User: Which surface does this minibinder cover on its target, an antitoxin VbhA family protein from Bacteroidales?

Target sequence: MTIIKTQPHIDLDEYIRQGEPSQKEKASIWQTAIGLQAVDGLHTSEYLRDTACKHIEGEIDIDEARELIRSYYQSKTLREPDDEEKQEADNVSANITKILSSQTLDFSTGDLLAELI

Starting binder: GILRLENDDARAIIDGDRVTVEIEGRTYTGELDSPPVDPADIRELRRPLRKFLRDDFDVRFEDGSSEALAAFAYLLAN

The two are predicted to dock like this:
Amino acid sequence: MTIIKTQPHIDLDEYIRQGEPSQKEKASIWQTAIGLQAVDGLHTSEYLRDTACKHIEGEIDIDEARELIRSYYQSKTLREPDDEEKQEADNVSANITKILSSQTLDFSTGDLLAELI
Amino acid sequence: GILRLENDDARAIIDGDRVTVEIEGRTYTGELDSPPVDPADIRELRRPLRKFLRDDFDVRFEDGSSEALAAFAYLLAN
Repeated sequence: MTIIKTQPHIDLDEYIRQGEPSQKEKASIWQTAIGLQAVDGLHTSEYLRDTACKHIEGEIDIDEARELIRSYYQSKTLREPDDEEKQEADNVSANITKILSSQTLDFSTGDLLAELI
Repeated sequence: GILRLENDDARAIIDGDRVTVEIEGRTYTGELDSPPVDPADIRELRRPLRKFLRDDFDVRFEDGSSEALAAFAYLLAN
């Protein structure tokens, strides 16, 4: 049995370049969703990015990821004070990821989504 | 294909290039064209859609296709 340790700071670009096919697909979708927040001048939290990594790794599904974000912002003890203004971007990013994950993307749609960022 | 998003307060329907958002008792309708959509029209649709996307909703595809997803992403990016 092989125990594989994952780096806690793997970013989305690393998953896109070097991940398994399912990890590449998930990471591309998350990168698109997060990038759309920057179009509106919004920023996502580190908690969202950590949650996205858990989803990419297969530890949680997208609905579990959405619930983790919801709970984070409802918690007065877990939520970092600097993250309060990031709630909309985090929630919208997770919800966009759910929508974009609902169908297998074809090649041309995947390219279009990548270009929007 | 048809992408349908719905919660207690709002719904959004993306049918090919046609987008309808019903929120706060208002209906916003627009189309995405081969030539770019007027940015003012996009802004009129994007803001209510983002407000809808902030909250929980049910997602449905009816004969879903990549075109509805691409239109959805294009609308949010512009």

Advisor: It covers a mostly helical face. The target's L36, V92, I96, I99, L100 and L116 offer hydrophobic surface, bordered by acidic D40 and E88 and basic R66. All structures and binding outcomes here are predicted by a model, with nothing measured experimentally.

User: The binder's L5, in its first strand, packs on target I99, and its loop residue F57 on N95 and I99. With L to I at position 5 and F to D at position 57, do we lose affinity?

Advisor: Yes, predicted affinity falls sharply, and no reliable complex emerges. Putting a charge against hydrophobic I99 is a plausible cause, though either substitution could contribute.

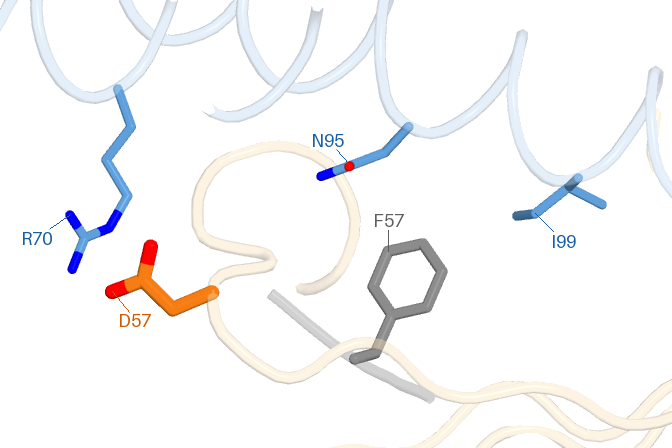
F to D at position 57, overlaid on the earlier pose near target R70, N95 and I99, with the old side chain gray, the new orange and the target's residues blue. Dashes in these pictures mark polar contacts in a single prediction; only those that persist from model to model count as bonds in the text.

User: Binder D55, in the same loop, makes a backbone hydrogen bond to target N95. Rate D to E at position 55 as positive, negative or null for affinity.

Advisor: Positive, the model predicts, so this candidate becomes the current lead. The bond persists, and binder F57 gains a backbone hydrogen bond to target K98. The loop may settle differently, but the longer side chain makes no new contact to explain the gain.

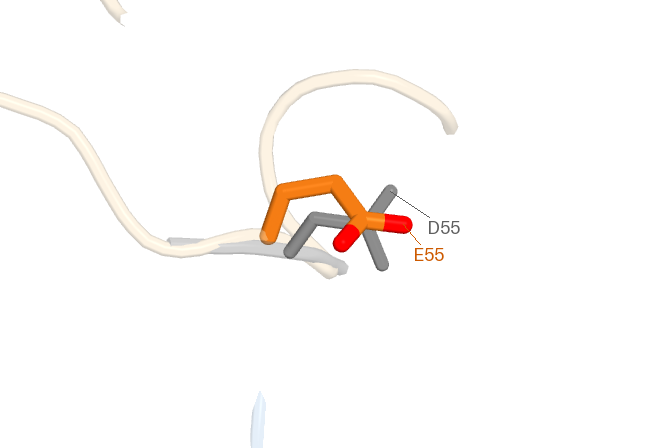
D to E at position 55, with no target residue near enough to draw.

User: Besides that bond, binder F57 packs on target N95 and I99, while A73, in the second helix, grazes L36, L113 and L116. Is a candidate with F to L at position 57 and A to G at position 73 predicted to bind more strongly?

Advisor: No, it appears to bind far more weakly, with no dependable pose. Leucine may not fill the ring's space, and glycine may loosen the helix.

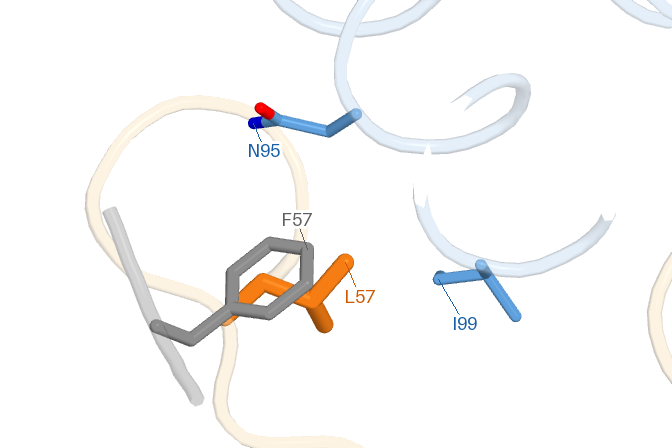
F to L at position 57, beside target N95 and I99.

User: Binder R54, ending the first helix, packs and forms a salt bridge with target E88. Does R to A at position 54 make a better or a worse binder?

Advisor: A worse one, by prediction. Alanine only brushes target N91, V92 and N95, and binder F57 loses its bond to K98. Removing the positive partner of E88 probably accounts for the drop.

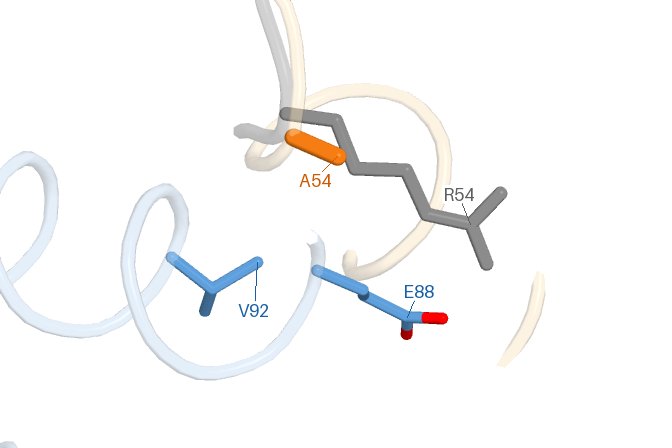
R to A at position 54, near target E88 and V92.

User: Next to that arginine, binder L53 packs on target V92 and hydrogen-bonds to N95 through backbone. True or false: L to M at position 53 with R to N at position 54 would cost binding.

Advisor: True, much of the predicted binding is lost. Methionine reaches target V92, N95, I96 and I99, and asparagine touches E88 and hydrogen-bonds to N91. Yet the salt bridge and the F57 bond to K98 disappear, so the added contacts seem a poor exchange.

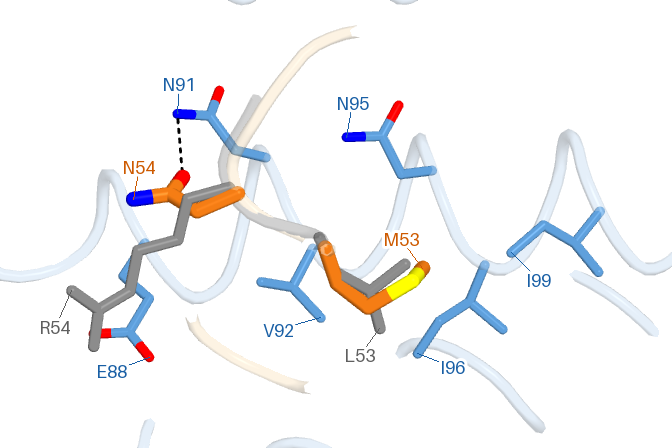
L to M at position 53 and R to N at position 54, among target E88, N91, V92, N95, I96 and I99.

User: In the binder's first helix, D41 has no steady target contact and R46 forms a salt bridge with target D40. With D to E at position 41 and R to K at position 46, do we lose affinity?

Advisor: No, we gain predicted affinity, and both substitutions join the current lead. Lysine keeps the bridge, while E41 still has no steady partner. Binder A70 now packs on target L112, and binder R50 stops packing on D40. These contacts don't reveal which substitution helps.

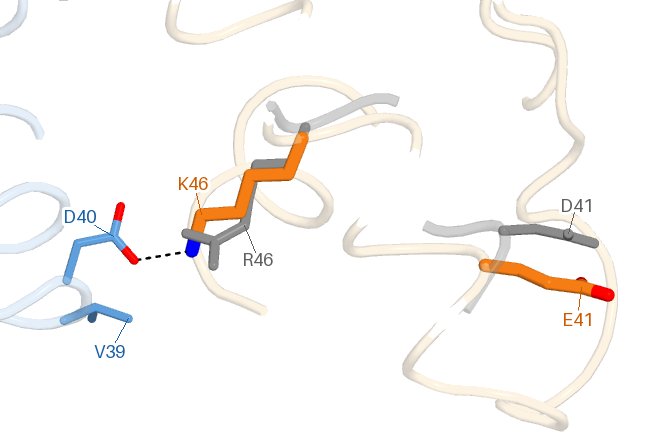
R to K at position 46 and D to E at position 41, with target V39 and D40.

User: Binder R54 pairs with target E88, and L76, in the second helix, packs on L36 and I96. How do R to L at position 54 and L to G at position 76 rate for affinity?

Advisor: Strongly negative, most likely: the model finds no convincing pose. The candidate gives up both a charge pair and a hydrophobic contact, and either loss could matter.

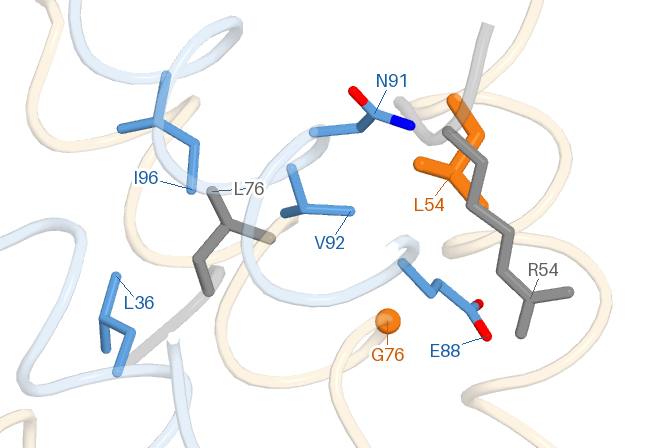
R to L at position 54 and L to G at position 76, near target L36, E88, V92 and I96.

User: The binder's loop residue D56 now forms salt bridges with target R66 and R70. Is D to I at position 56 predicted to strengthen binding?

Advisor: No, binding appears far weaker, and the binder cannot be placed with confidence. This lone substitution suggests that the two arginines need a negative partner, which isoleucine cannot supply.

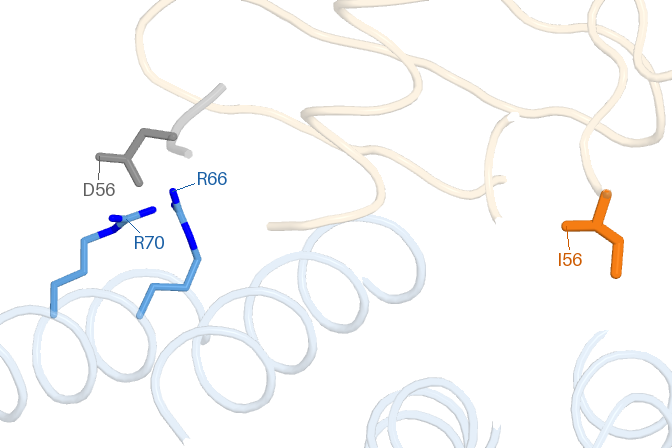
D to I at position 56, overlaid on the earlier pose by target R66 and R70.

User: In the current lead's second helix, L69 only grazes target I99, L100 and L105, and Y74 packs on L116. Do L to Y at position 69 and Y to V at position 74 make a better or a worse binder?

Advisor: A worse one, the model suggests. Y69 packs on all three residues and hydrogen-bonds to target S102, but V74 has no steady contact. Binder F61 also leaves S102, and binder S66 loses a hydrogen bond to target T109. The larger ring may displace its neighbors, or uncovering L116 may be the cost.

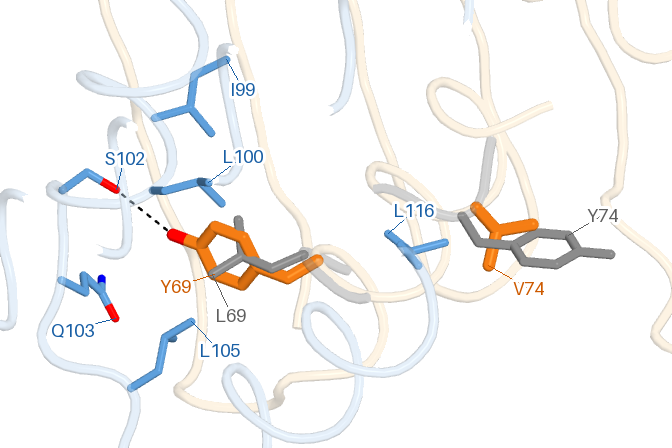
L to Y at position 69 and Y to V at position 74, with target I99, L100, S102, L105 and L116.

User: Binder V59, in the fifth strand, packs on target K98, and loop residue S65 on Q103. True or false: V to L at position 59 with S to G at position 65 would cost binding.

Advisor: False; it gains predicted binding and becomes the current lead. Leucine spans target K98, I99 and S102. Glycine hardly meets Q103, but binder L69 now packs there, while binder S66 and A70 lose their contacts with T109 and L112. Leucine's longer reach may help, though its effect isn't isolated.

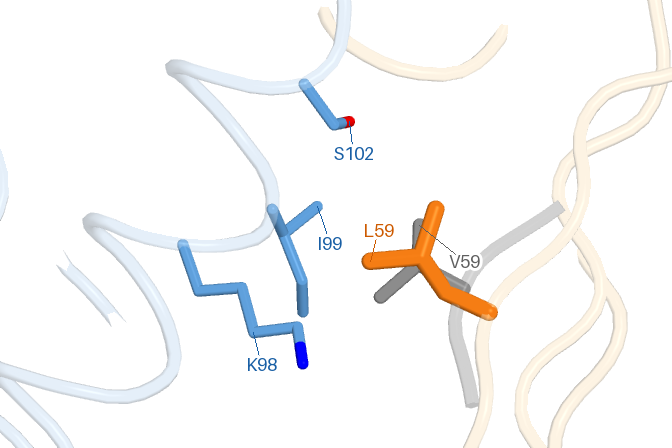
V to L at position 59, against target K98, I99 and S102.

User: Binder E55 has its backbone bond to target N95. If we go back, E to D at position 55, do we lose affinity?

Advisor: No, predicted affinity is kept, and the current lead retains E55. The bond remains, although binder L59 stops packing on target K98. Glutamate's earlier advantage may therefore depend on the surrounding sequence.

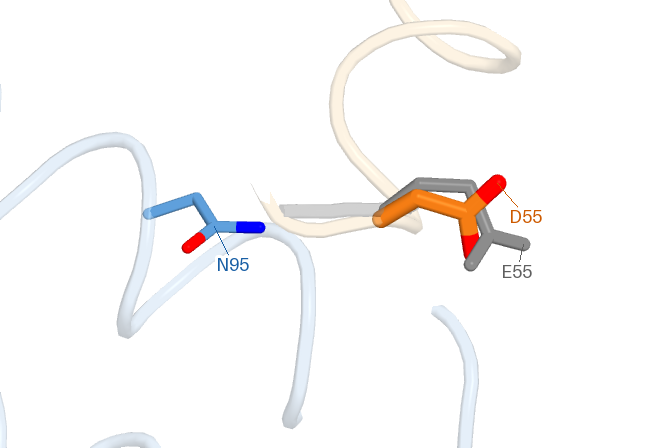
E to D at position 55, beside target N95.

User: Binder L53 rests on target V92, and both it and E55 make backbone bonds to N95. Rate L to V at position 53 with E to K at position 55.

Advisor: Strongly negative for predicted affinity. Both bonds survive, but valine no longer packs on V92, and binder D56 loses its bridge to target R70. Binder R54 and S66 gain packing on V92 and T109. Valine may be too short, or lysine's charge may disturb the loop near the target's arginines.

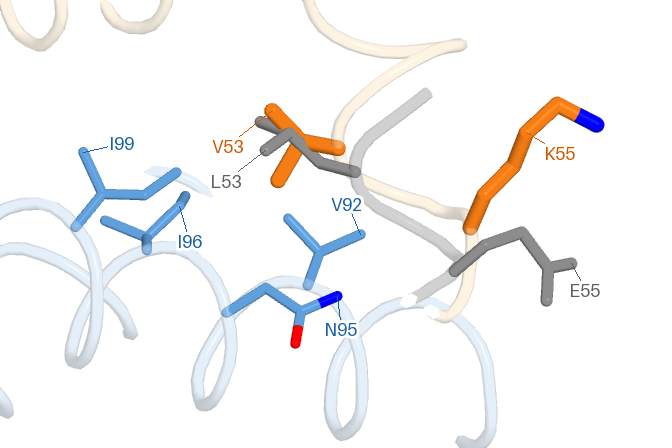
L to V at position 53 and E to K at position 55, with target V92, N95, I96 and I99.

User: Along the binder's fifth strand, L59 covers target K98, I99 and S102, and F61 covers S102 and Q103. Are L to D at position 59 and F to H at position 61 predicted to strengthen binding?

Advisor: No, it appears much weaker. Neither new residue holds a steady contact, the pose shifts, and binder L69 leaves target I99, L100 and Q103. This strand probably needs nonpolar side chains to stay seated.

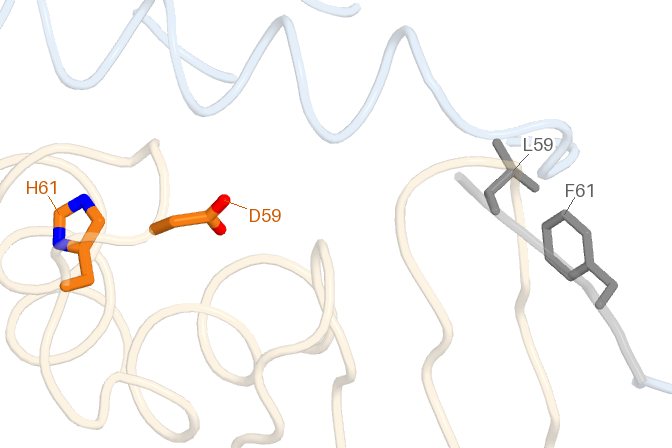
L to D at position 59 and F to H at position 61, with the old binder overlaid on the new pose and no target residue close enough to draw.

User: Binder E55 bonds to target N95 through backbone, and D56 bridges R66 and R70. Do E to Q at position 55 and D to E at position 56 make a better or a worse binder?

Advisor: A far worse one in the model, with no trustworthy pose. Position 56 keeps its charge, so either its extra length or the neutral residue at 55 could be responsible.

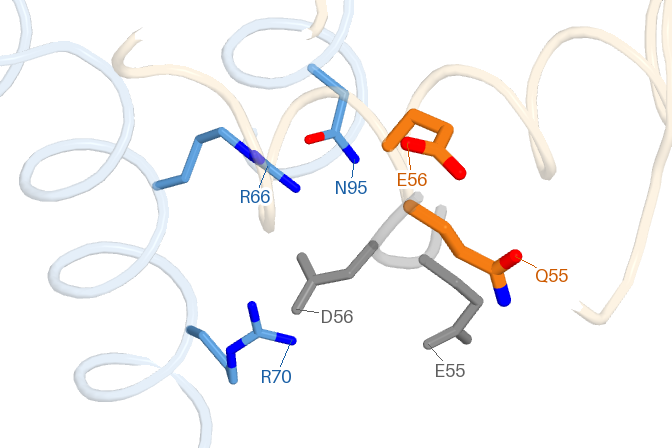
E to Q at position 55 and D to E at position 56, overlaid on the earlier pose near target R66, R70 and N95.

User: Binder L53 packs on target V92, and L69 on I99, L100 and Q103. True or false: L to Y at position 53 with L to I at position 69 would cost binding.

Advisor: True, the predicted loss is large, and no credible complex forms. Tyrosine may crowd the target helix, while isoleucine's branch near the backbone may fit poorly at 69.

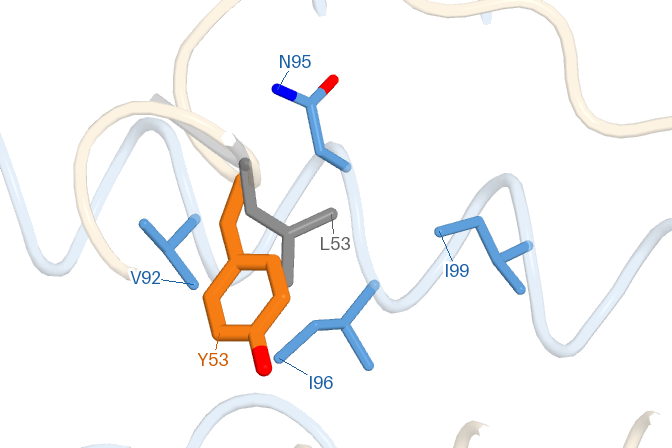
L to Y at position 53, overlaid on the earlier pose among target V92, N95, I96 and I99.

User: Binder L53 sits on target V92, and F72, in the second helix, on I96 and I99. With L to I at position 53 and F to Y at position 72, do we lose affinity?

Advisor: Yes, predicted affinity falls steeply, leaving the pose uncertain. Isoleucine changes the packing shape, and tyrosine brings a hydroxyl to a hydrophobic patch. Either could be at fault.

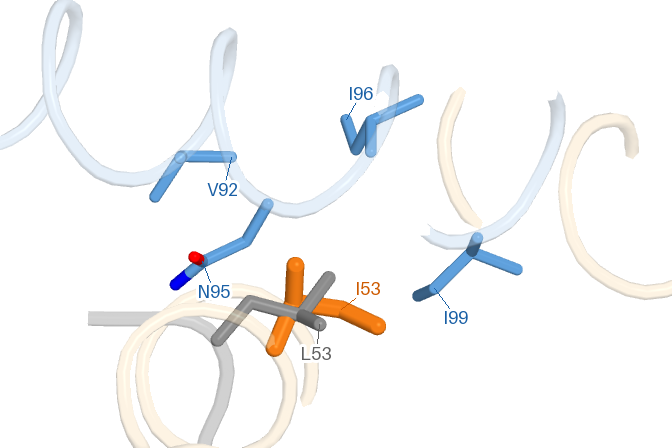
L to I at position 53, near target V92, N95, I96 and I99.

User: Binder E55 contacts target N95 through a backbone bond. Rate E to Q at position 55 on its own.

Advisor: Null, most likely, in the prediction, so the current lead stands. The bond persists, as it has with aspartate. This points to D to E at position 56 as the main problem when the two substitutions come together.

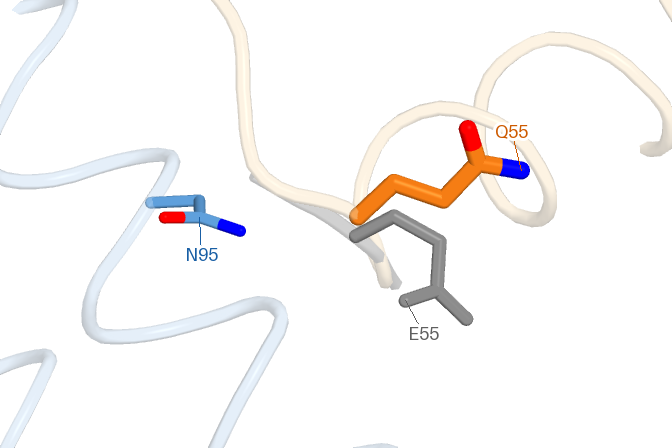
E to Q at position 55, beside target N95.

User: Which design is best overall?

Advisor: The current lead, predicted to bind far better than the start and with a confidently modelled interface. It carries D to E at positions 41 and 55, R to K at position 46, V to L at position 59 and S to G at position 65.

Final binder: GILRLENDDARAIIDGDRVTVEIEGRTYTGELDSPPVDPAEIRELKRPLRKFLREDFDLRFEDGGSEALAAFAYLLAN

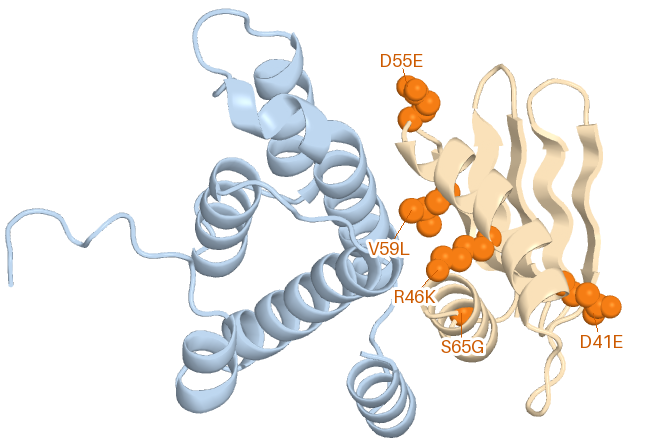
The whole final complex, with the target pale blue, the binder pale orange and side chains that differ from the start as orange spheres.

User: What does this target want from a binder?

Advisor: The predictions favor a hydrophobic center with matched charges around it. Binder L5, F57, L59, L69 and F72 surround target I99, with L53 on V92, F61 on S102 and Q103, L76 on L36 and I96, and Y74 on L116. Every candidate replacing L53 or F57 fares much worse, though each carries another substitution too.

The clearest preferences are aspartate at binder position 56, facing target R66 and R70, and arginine at 54, facing E88. Positive residues at 46 and 50 complement target D40, and position 55 accepts glutamate, aspartate or glutamine.

The predictions argue against breaking those salt bridges, lengthening the acid at 56, putting charge on the hydrophobic patch or introducing glycine into the second helix. Even a substitution that adds contacts can belong to a candidate predicted to bind more weakly.